A tyrosine juts from a strand of the target, a bacterial cupin type-2 domain-containing protein, with leucine, alanine and isoleucine side chains nearby. An 84-residue minibinder is modelled against this patch and the surrounding loops.

Target: MNTKRLTVGKAETHKKGWGEELWIINNDKYCGKLLKFNKGASFSDHYHINKDEAWYVLEGTLELRYYDLANADRLTKVLKKGDVVHIPSSTPHQLVALEASTVIEVSTPHEESDSYRIGKGDSQKK

Starting binder: MPYRIHGFQVTDEGPRRVLLYVAENRREAERLQKEYLRDLRRRGSSWLSLIQPDPDAVPGEPTDAEEARRELGGFAVEIVRRRR

The two are predicted to dock like this:
Amino acid sequence: MNTKRLTVGKAETHKKGWGEELWIINNDKYCGKLLKFNKGASFSDHYHINKDEAWYVLEGTLELRYYDLANADRLTKVLKKGDVVHIPSSTPHQLVALEASTVIEVSTPHEESDSYRIGKGDSQKK
Amino acid sequence: MPYRIHGFQVTDEGPRRVLLYVAENRREAERLQKEYLRDLRRRGSSWLSLIQPDPDAVPGEPTDAEEARRELGGFAVEIVRRRR
């Protein structure tokens, strides 16, 4: 606890193939981001073992893809402005932007090594 | 409240699900799920693990534990046995 002080700055921009992330904060206690999606873009279906997160749809329309807990069936749900999603750790999820969209993400700390992509059968086969 | 812990795999012939264990509560289920996932990742397995609340399930090792051992190999069942 050497120094704790208020800081003023700008969000870090992290470019992605599907759009970009604006990082508000990522420390050892919590993480906050804006996820900005280009129309038709998606990130990979994946899960986090440690990260617990929630989303608020600020703008646009997205399709949430996830799995039925009972049957392991692939499910979808359309998300619109005002919708909230809670994604506990170890929960597979994917977003597809049906139009340009902005999602607020709050979570426990983010680590790149804590993301695991999901594929068919033996690894990433179709 | 009990939680069913499943192994889960997407295949060309559709999803496969195997009951691994029934935890007594959510905290235990989440802990075991994470241990299963870490082990599955370490081994390079295409399987993952999901949990589901089930107030009627009987906690403990399921009667079809040999199915889980056959489908996932021995490691998933051994993780559960070491935690009992």

Every structure and binding effect described here is predicted by computation, not measured. At the start, the binder's first strand lies against target Tyr67, its first helix against Tyr47, Ile49 and Ser90, and its third strand against Leu69, Ala70 and Ile118. Changes always refer to the binder, and each variant is made from, and compared with, the current lead.

What does P15A/E30Q/L48D/Q52F do to the starting design?

Prediction: It ranks far higher and becomes the current lead. Gln30, on the first helix, hydrogen-bonds to target Asn50 and the Ile49 backbone, where glutamate had no steady contact. On the third strand, Asp48 gives up leucine's contact with target Ile118 to hydrogen-bond with Tyr47, and Phe52 offers Leu69 and Ala70 a more hydrophobic partner. Ala15 meets target Tyr67, whereas proline met Ala72. The binder also shifts, so no single change can claim the gain.

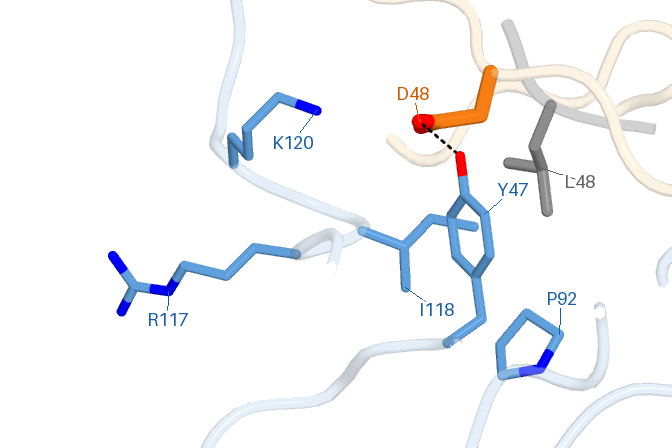
L48D near target Tyr47 and Ile118, with the old side chain gray, the new one orange and target residues blue. Each close-up shows one of several predicted models, with close polar atoms joined by dashes; the description keeps to bonds found in a majority of the models.

How does F8Q/R16I fare on the first two strands?

Prediction: Computed binding drops sharply, and no reliable pose emerges. Binder Phe8 had nestled among target Tyr67, Leu69, Ala72 and Ile118, while Arg16 only grazed Ala72. Losing the ring is the likelier cause, since polar glutamine suits such oily neighbors poorly.

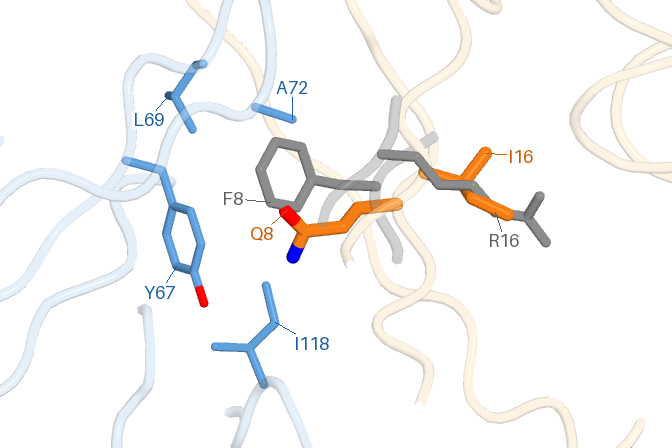
F8Q/R16I laid onto the current lead's pose, with target Tyr67, Leu69, Ala72 and Ile118.

What about T11N/A15S/Q33M/L50V?

Prediction: The variant ranks far lower and cannot be placed with confidence. Methionine cannot reproduce binder Gln33's hydrogen bond to target Ser90, valine may fall short of Leu50's reach to target Tyr47 and Pro92, and Ser15 adds polarity where alanine met Tyr67. Binder Thr11 had no steady contact.

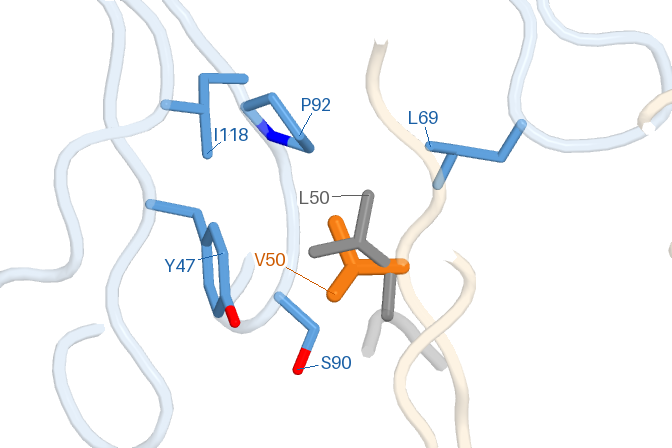
L50V with target Tyr47, Leu69 and Pro92.

And S49A/G74D, on the third strand and third helix?

Prediction: Computed binding goes up, and both changes join the current lead. Binder residue 49 only brushes target Tyr47 and Ser90, before and after, and residue 74 makes no steady contact. The contacts do not explain the gain.

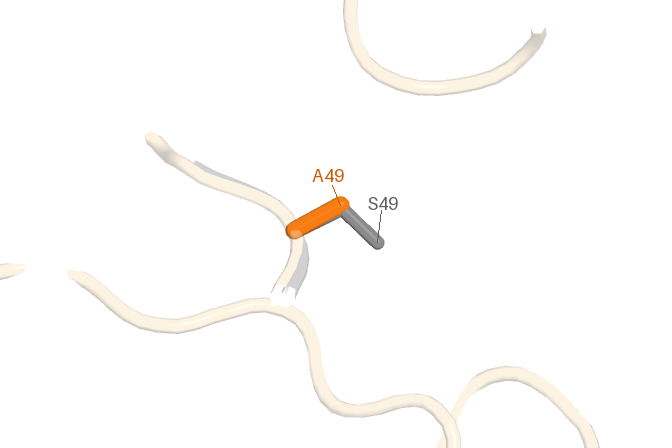
S49A, with no target residue close enough to be drawn.

What happens with V10R/D48L?

Prediction: It ranks much lower. Binder Val10 had rested on target Tyr67, Ile118 and Gly119. Arginine keeps Ile118 and forms a salt bridge with Asp45, but brings its positive charge close to target Arg74. Leu48 regains Ile118 at the cost of aspartate's hydrogen bond to Tyr47. Either trade could be responsible.

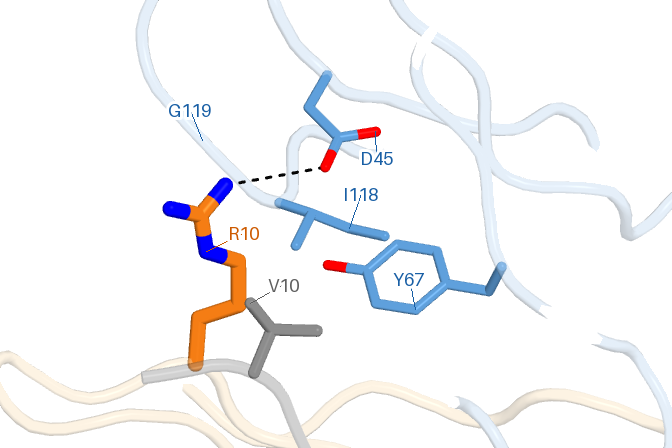
V10R with target Asp45, Tyr67, Ile118 and Gly119.

Where does V10Q/E13D/Q30E/F52Q land?

Prediction: Computed binding goes far down. Binder Gln10 adds hydrogen bonds to target Asp45 and Tyr67, and Asp13 grazes Gln124. However, Glu30 loses the bonds to target Ile49 and Asn50, and Gln52 scarcely reaches Leu69 and Ala70. The new polar contacts apparently fail to repay these losses.

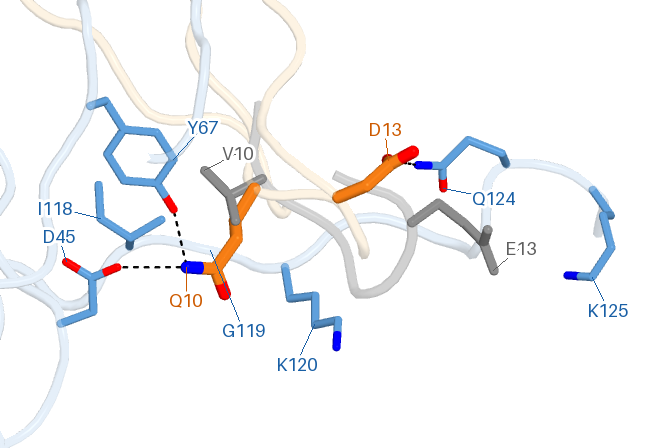
V10Q/E13D with target Asp45, Tyr67, Ile118 and Gln124.

How does F8W/Q30Y/D48L/L50M compare?

Prediction: The ranking falls steeply, and the binder shifts. Its Trp8 loses target Ile118, Tyr30 finds no steady partner, Leu48 cannot hydrogen-bond to Tyr47, and Met50 keeps Pro92 but loses Tyr47. Added hydrophobic bulk seems a poor substitute for fit.

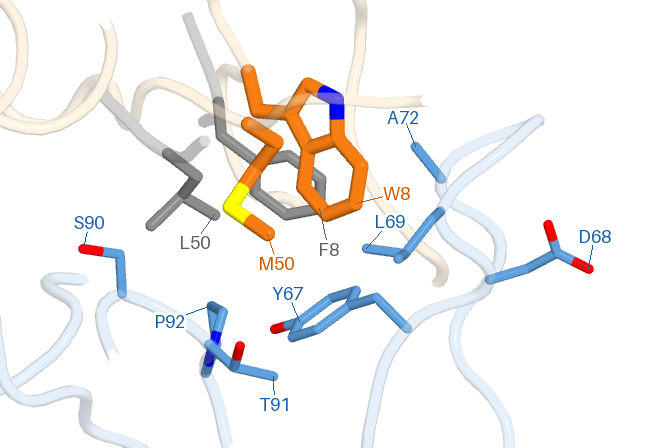
F8W/L50M with target Tyr67, Leu69, Ala72 and Pro92.

What follows from V10Y/T11W/D48Y/A49K?

Prediction: This variant ranks far lower, with no dependable pose. All the new side chains are larger. Crowding is plausible where binder Val10 met target Tyr67 and Ile118, and where Asp48 bonded to Tyr47. Binder residues 11 and 49 had little contact to lose.

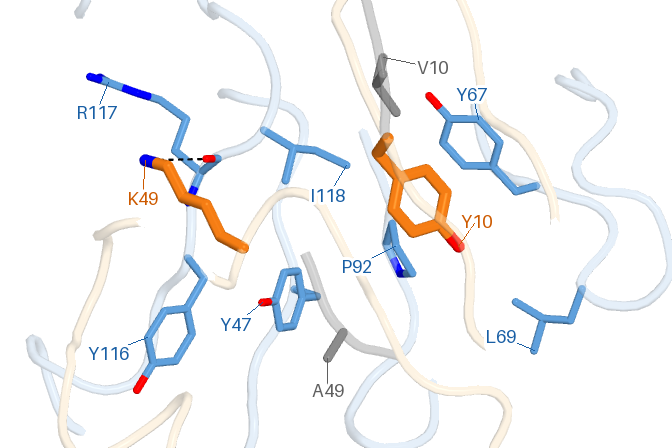
V10Y/A49K with target Tyr47, Tyr67 and Ile118.

What is the effect of V10E/T11I/A15D/R17K?

Prediction: Computed binding falls a long way. Binder Glu10 and Asp15 form salt bridges with target Arg74, and Lys17 with Asp73, while Ile11 stays out of contact. But the pose moves, positions 10 and 15 leave target Tyr67, and position 17 loses its bond to the Ala70 backbone. Charge pairing apparently does not make up for that.

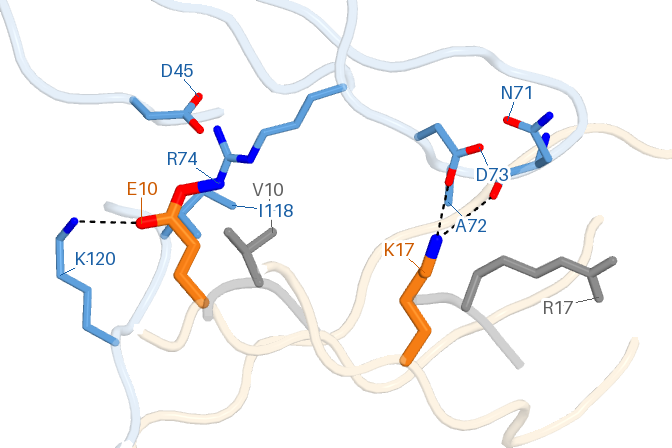
V10E/R17K with target Asp73, Arg74 and Ile118.

What does H6S/E13N bring?

Prediction: The ranking is about the same, so the current lead stays. Serine loses binder His6's hydrogen bond to the target Leu69 backbone and its contact with Ala70, suggesting that both are dispensable. Loop position 13 has no steady partner either way.

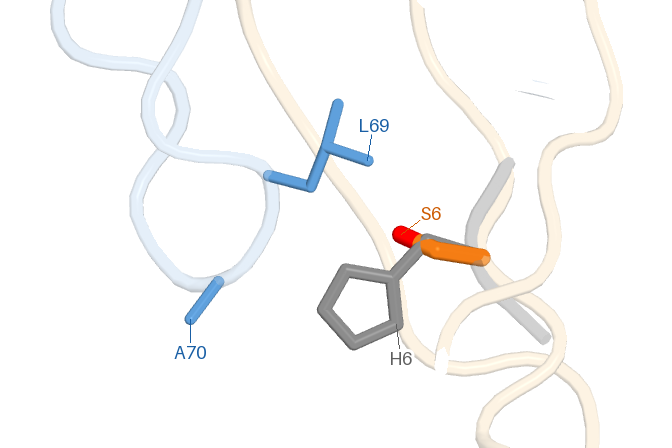
H6S with target Leu69 and Ala70.

And the loop changes D12E/E13D?

Prediction: Computed binding holds roughly level, and neither is kept. Both preserve the negative charge, and neither position has steady target contact before or after.

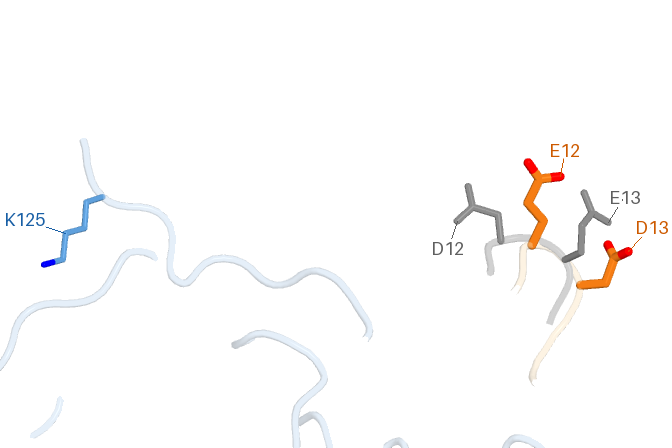
D12E/E13D with target Lys125.

How does V10A/Q33E/A49G/F52L turn out?

Prediction: It ranks far lower, and its placement is uncertain. Binder Ala10 offers less surface to target Tyr67 and Ile118, as does Leu52 to Leu69 and Ala70. Glu33 puts a charge where glutamine bonded to target Ser90, and Gly49 may loosen the binder's strand.

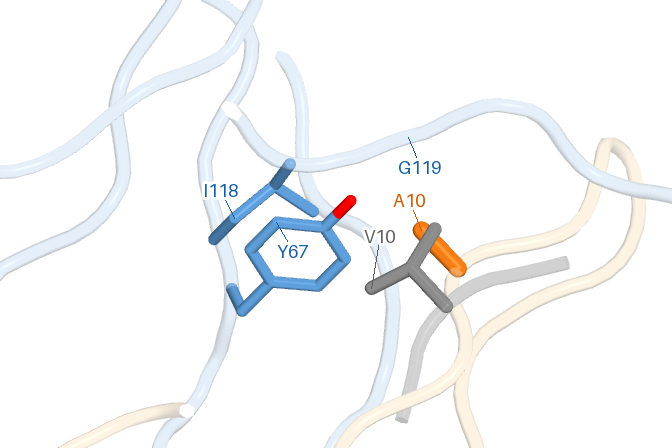
V10A with target Tyr67, Ile118 and Gly119.

What comes of D12W/Q30L/S46L/I51T?

Prediction: Computed binding goes down heavily, leaving no trustworthy pose. Binder Leu30 cannot make glutamine's bonds to target Ile49 and Asn50, a plausible cause. Binder Ile51 bonded to target Ser90 through its backbone, which threonine could in principle preserve. Loop positions 12 and 46 had little or no contact.

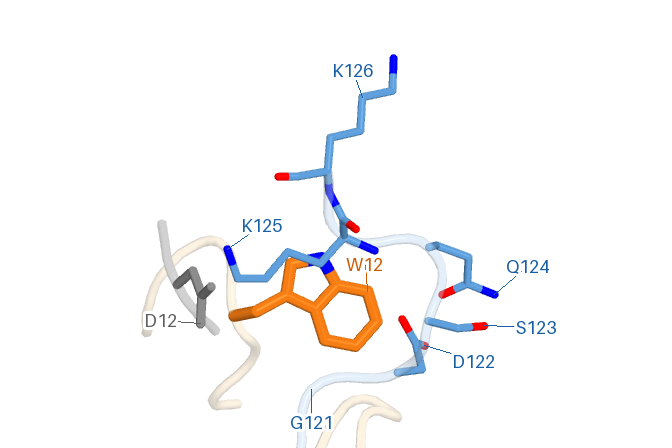
D12W laid onto the current lead's pose, with target Gly121 through Lys126.

What about S46A/F52R?

Prediction: The variant ranks lower. Binder Ala46 settles against target Lys120, which serine only grazed, but Arg52 keeps Ala70 and loses Leu69. A charged side chain probably covers that leucine less well than phenylalanine does.

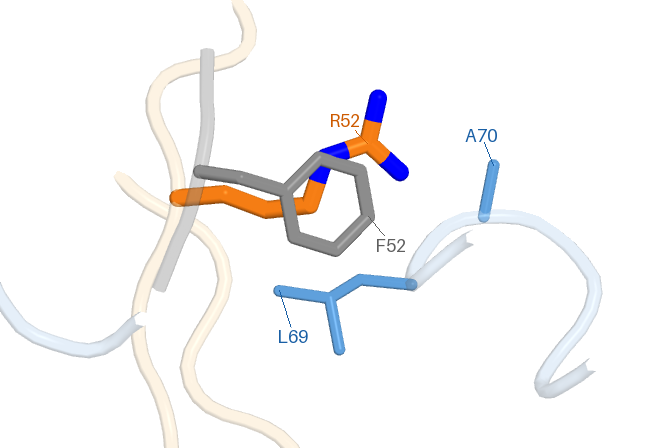
F52R with target Leu69 and Ala70.

How does R17K/L37Q perform?

Prediction: Computed binding is essentially unchanged, and the current lead stands. Binder Lys17 still lies along target Ala70, Asn71 and Ala72, without arginine's hydrogen bond. On the first helix, Gln37 trades contact with target Ile49 for a hydrogen bond to Tyr47. These changes may be minor or may offset each other.

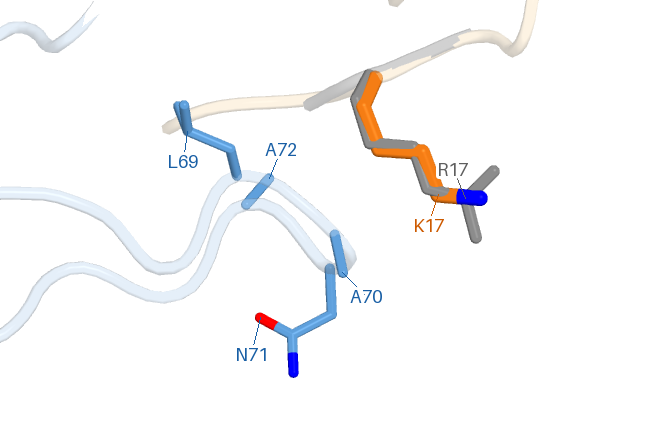
R17K with target Leu69, Ala70, Asn71 and Ala72.

What happens with H6W/F8M/Q33H/I51Q?

Prediction: It ranks much lower, in a shifted pose. Binder Met8 keeps target Tyr67 and Ala72 but loses Leu69 and Ile118. Trp6 has no steady contact, and both His33 and Gln51 lose hydrogen bonds to target Ser90. Since H6S was tolerated, the losses at the other positions probably matter more.

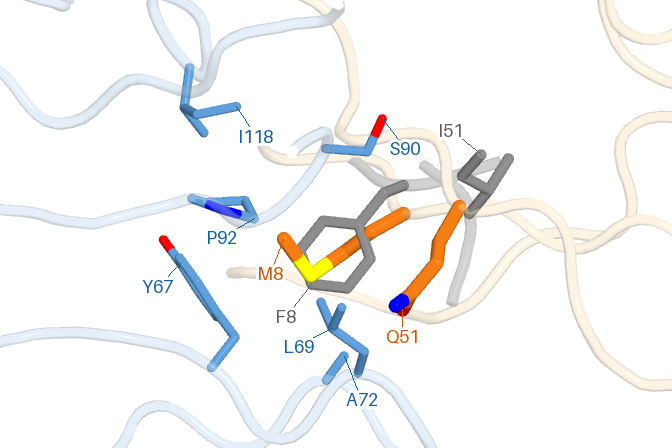
F8M/I51Q with target Tyr67, Leu69, Ser90 and Ile118.

The best design overall carries P15A/E30Q/L48D/S49A/Q52F/G74D. It ranks far higher than the start and has a confidently predicted interface.

Final binder: MPYRIHGFQVTDEGARRVLLYVAENRREAQRLQKEYLRDLRRRGSSWDALIFPDPDAVPGEPTDAEEARRELGDFAVEIVRRRR

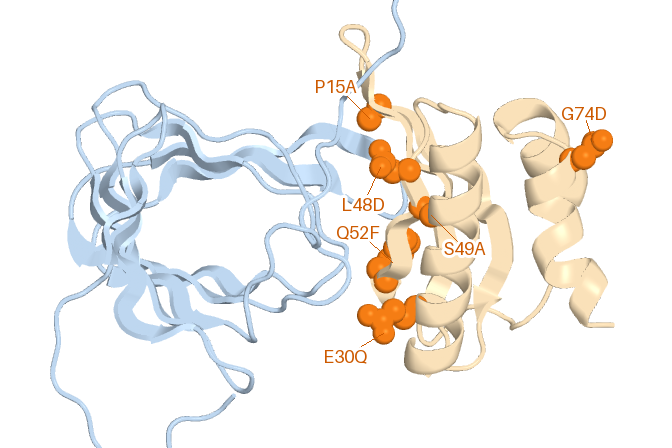
The final complex, with the target pale blue, the binder pale orange and side chains that differ from the start as orange spheres.

The predictions favor well-fitted hydrophobic side chains over target Tyr67, Leu69, Ala72 and Ile118: binder Phe8 at the center, compact Val10 and Ala15 against Tyr67, and Phe52 over Leu69 and Ala70. Binder Leu50 covers target Tyr47 and Pro92. Around these, they favor hydrogen-bonding partners: binder Gln30 for target Ile49 and Asn50, Asp48 for Tyr47, and Gln33 and the Ile51 backbone for Ser90. Binder positions 6, 12, 13, 17 and 37 tolerate some substitutions.

The predictions argue against trading hydrophobic cover for salt bridges, resizing the side chains at 8 and 10, or putting hydrophobic residues at 30 and 48. Because every variant combines changes, these preferences remain inferences.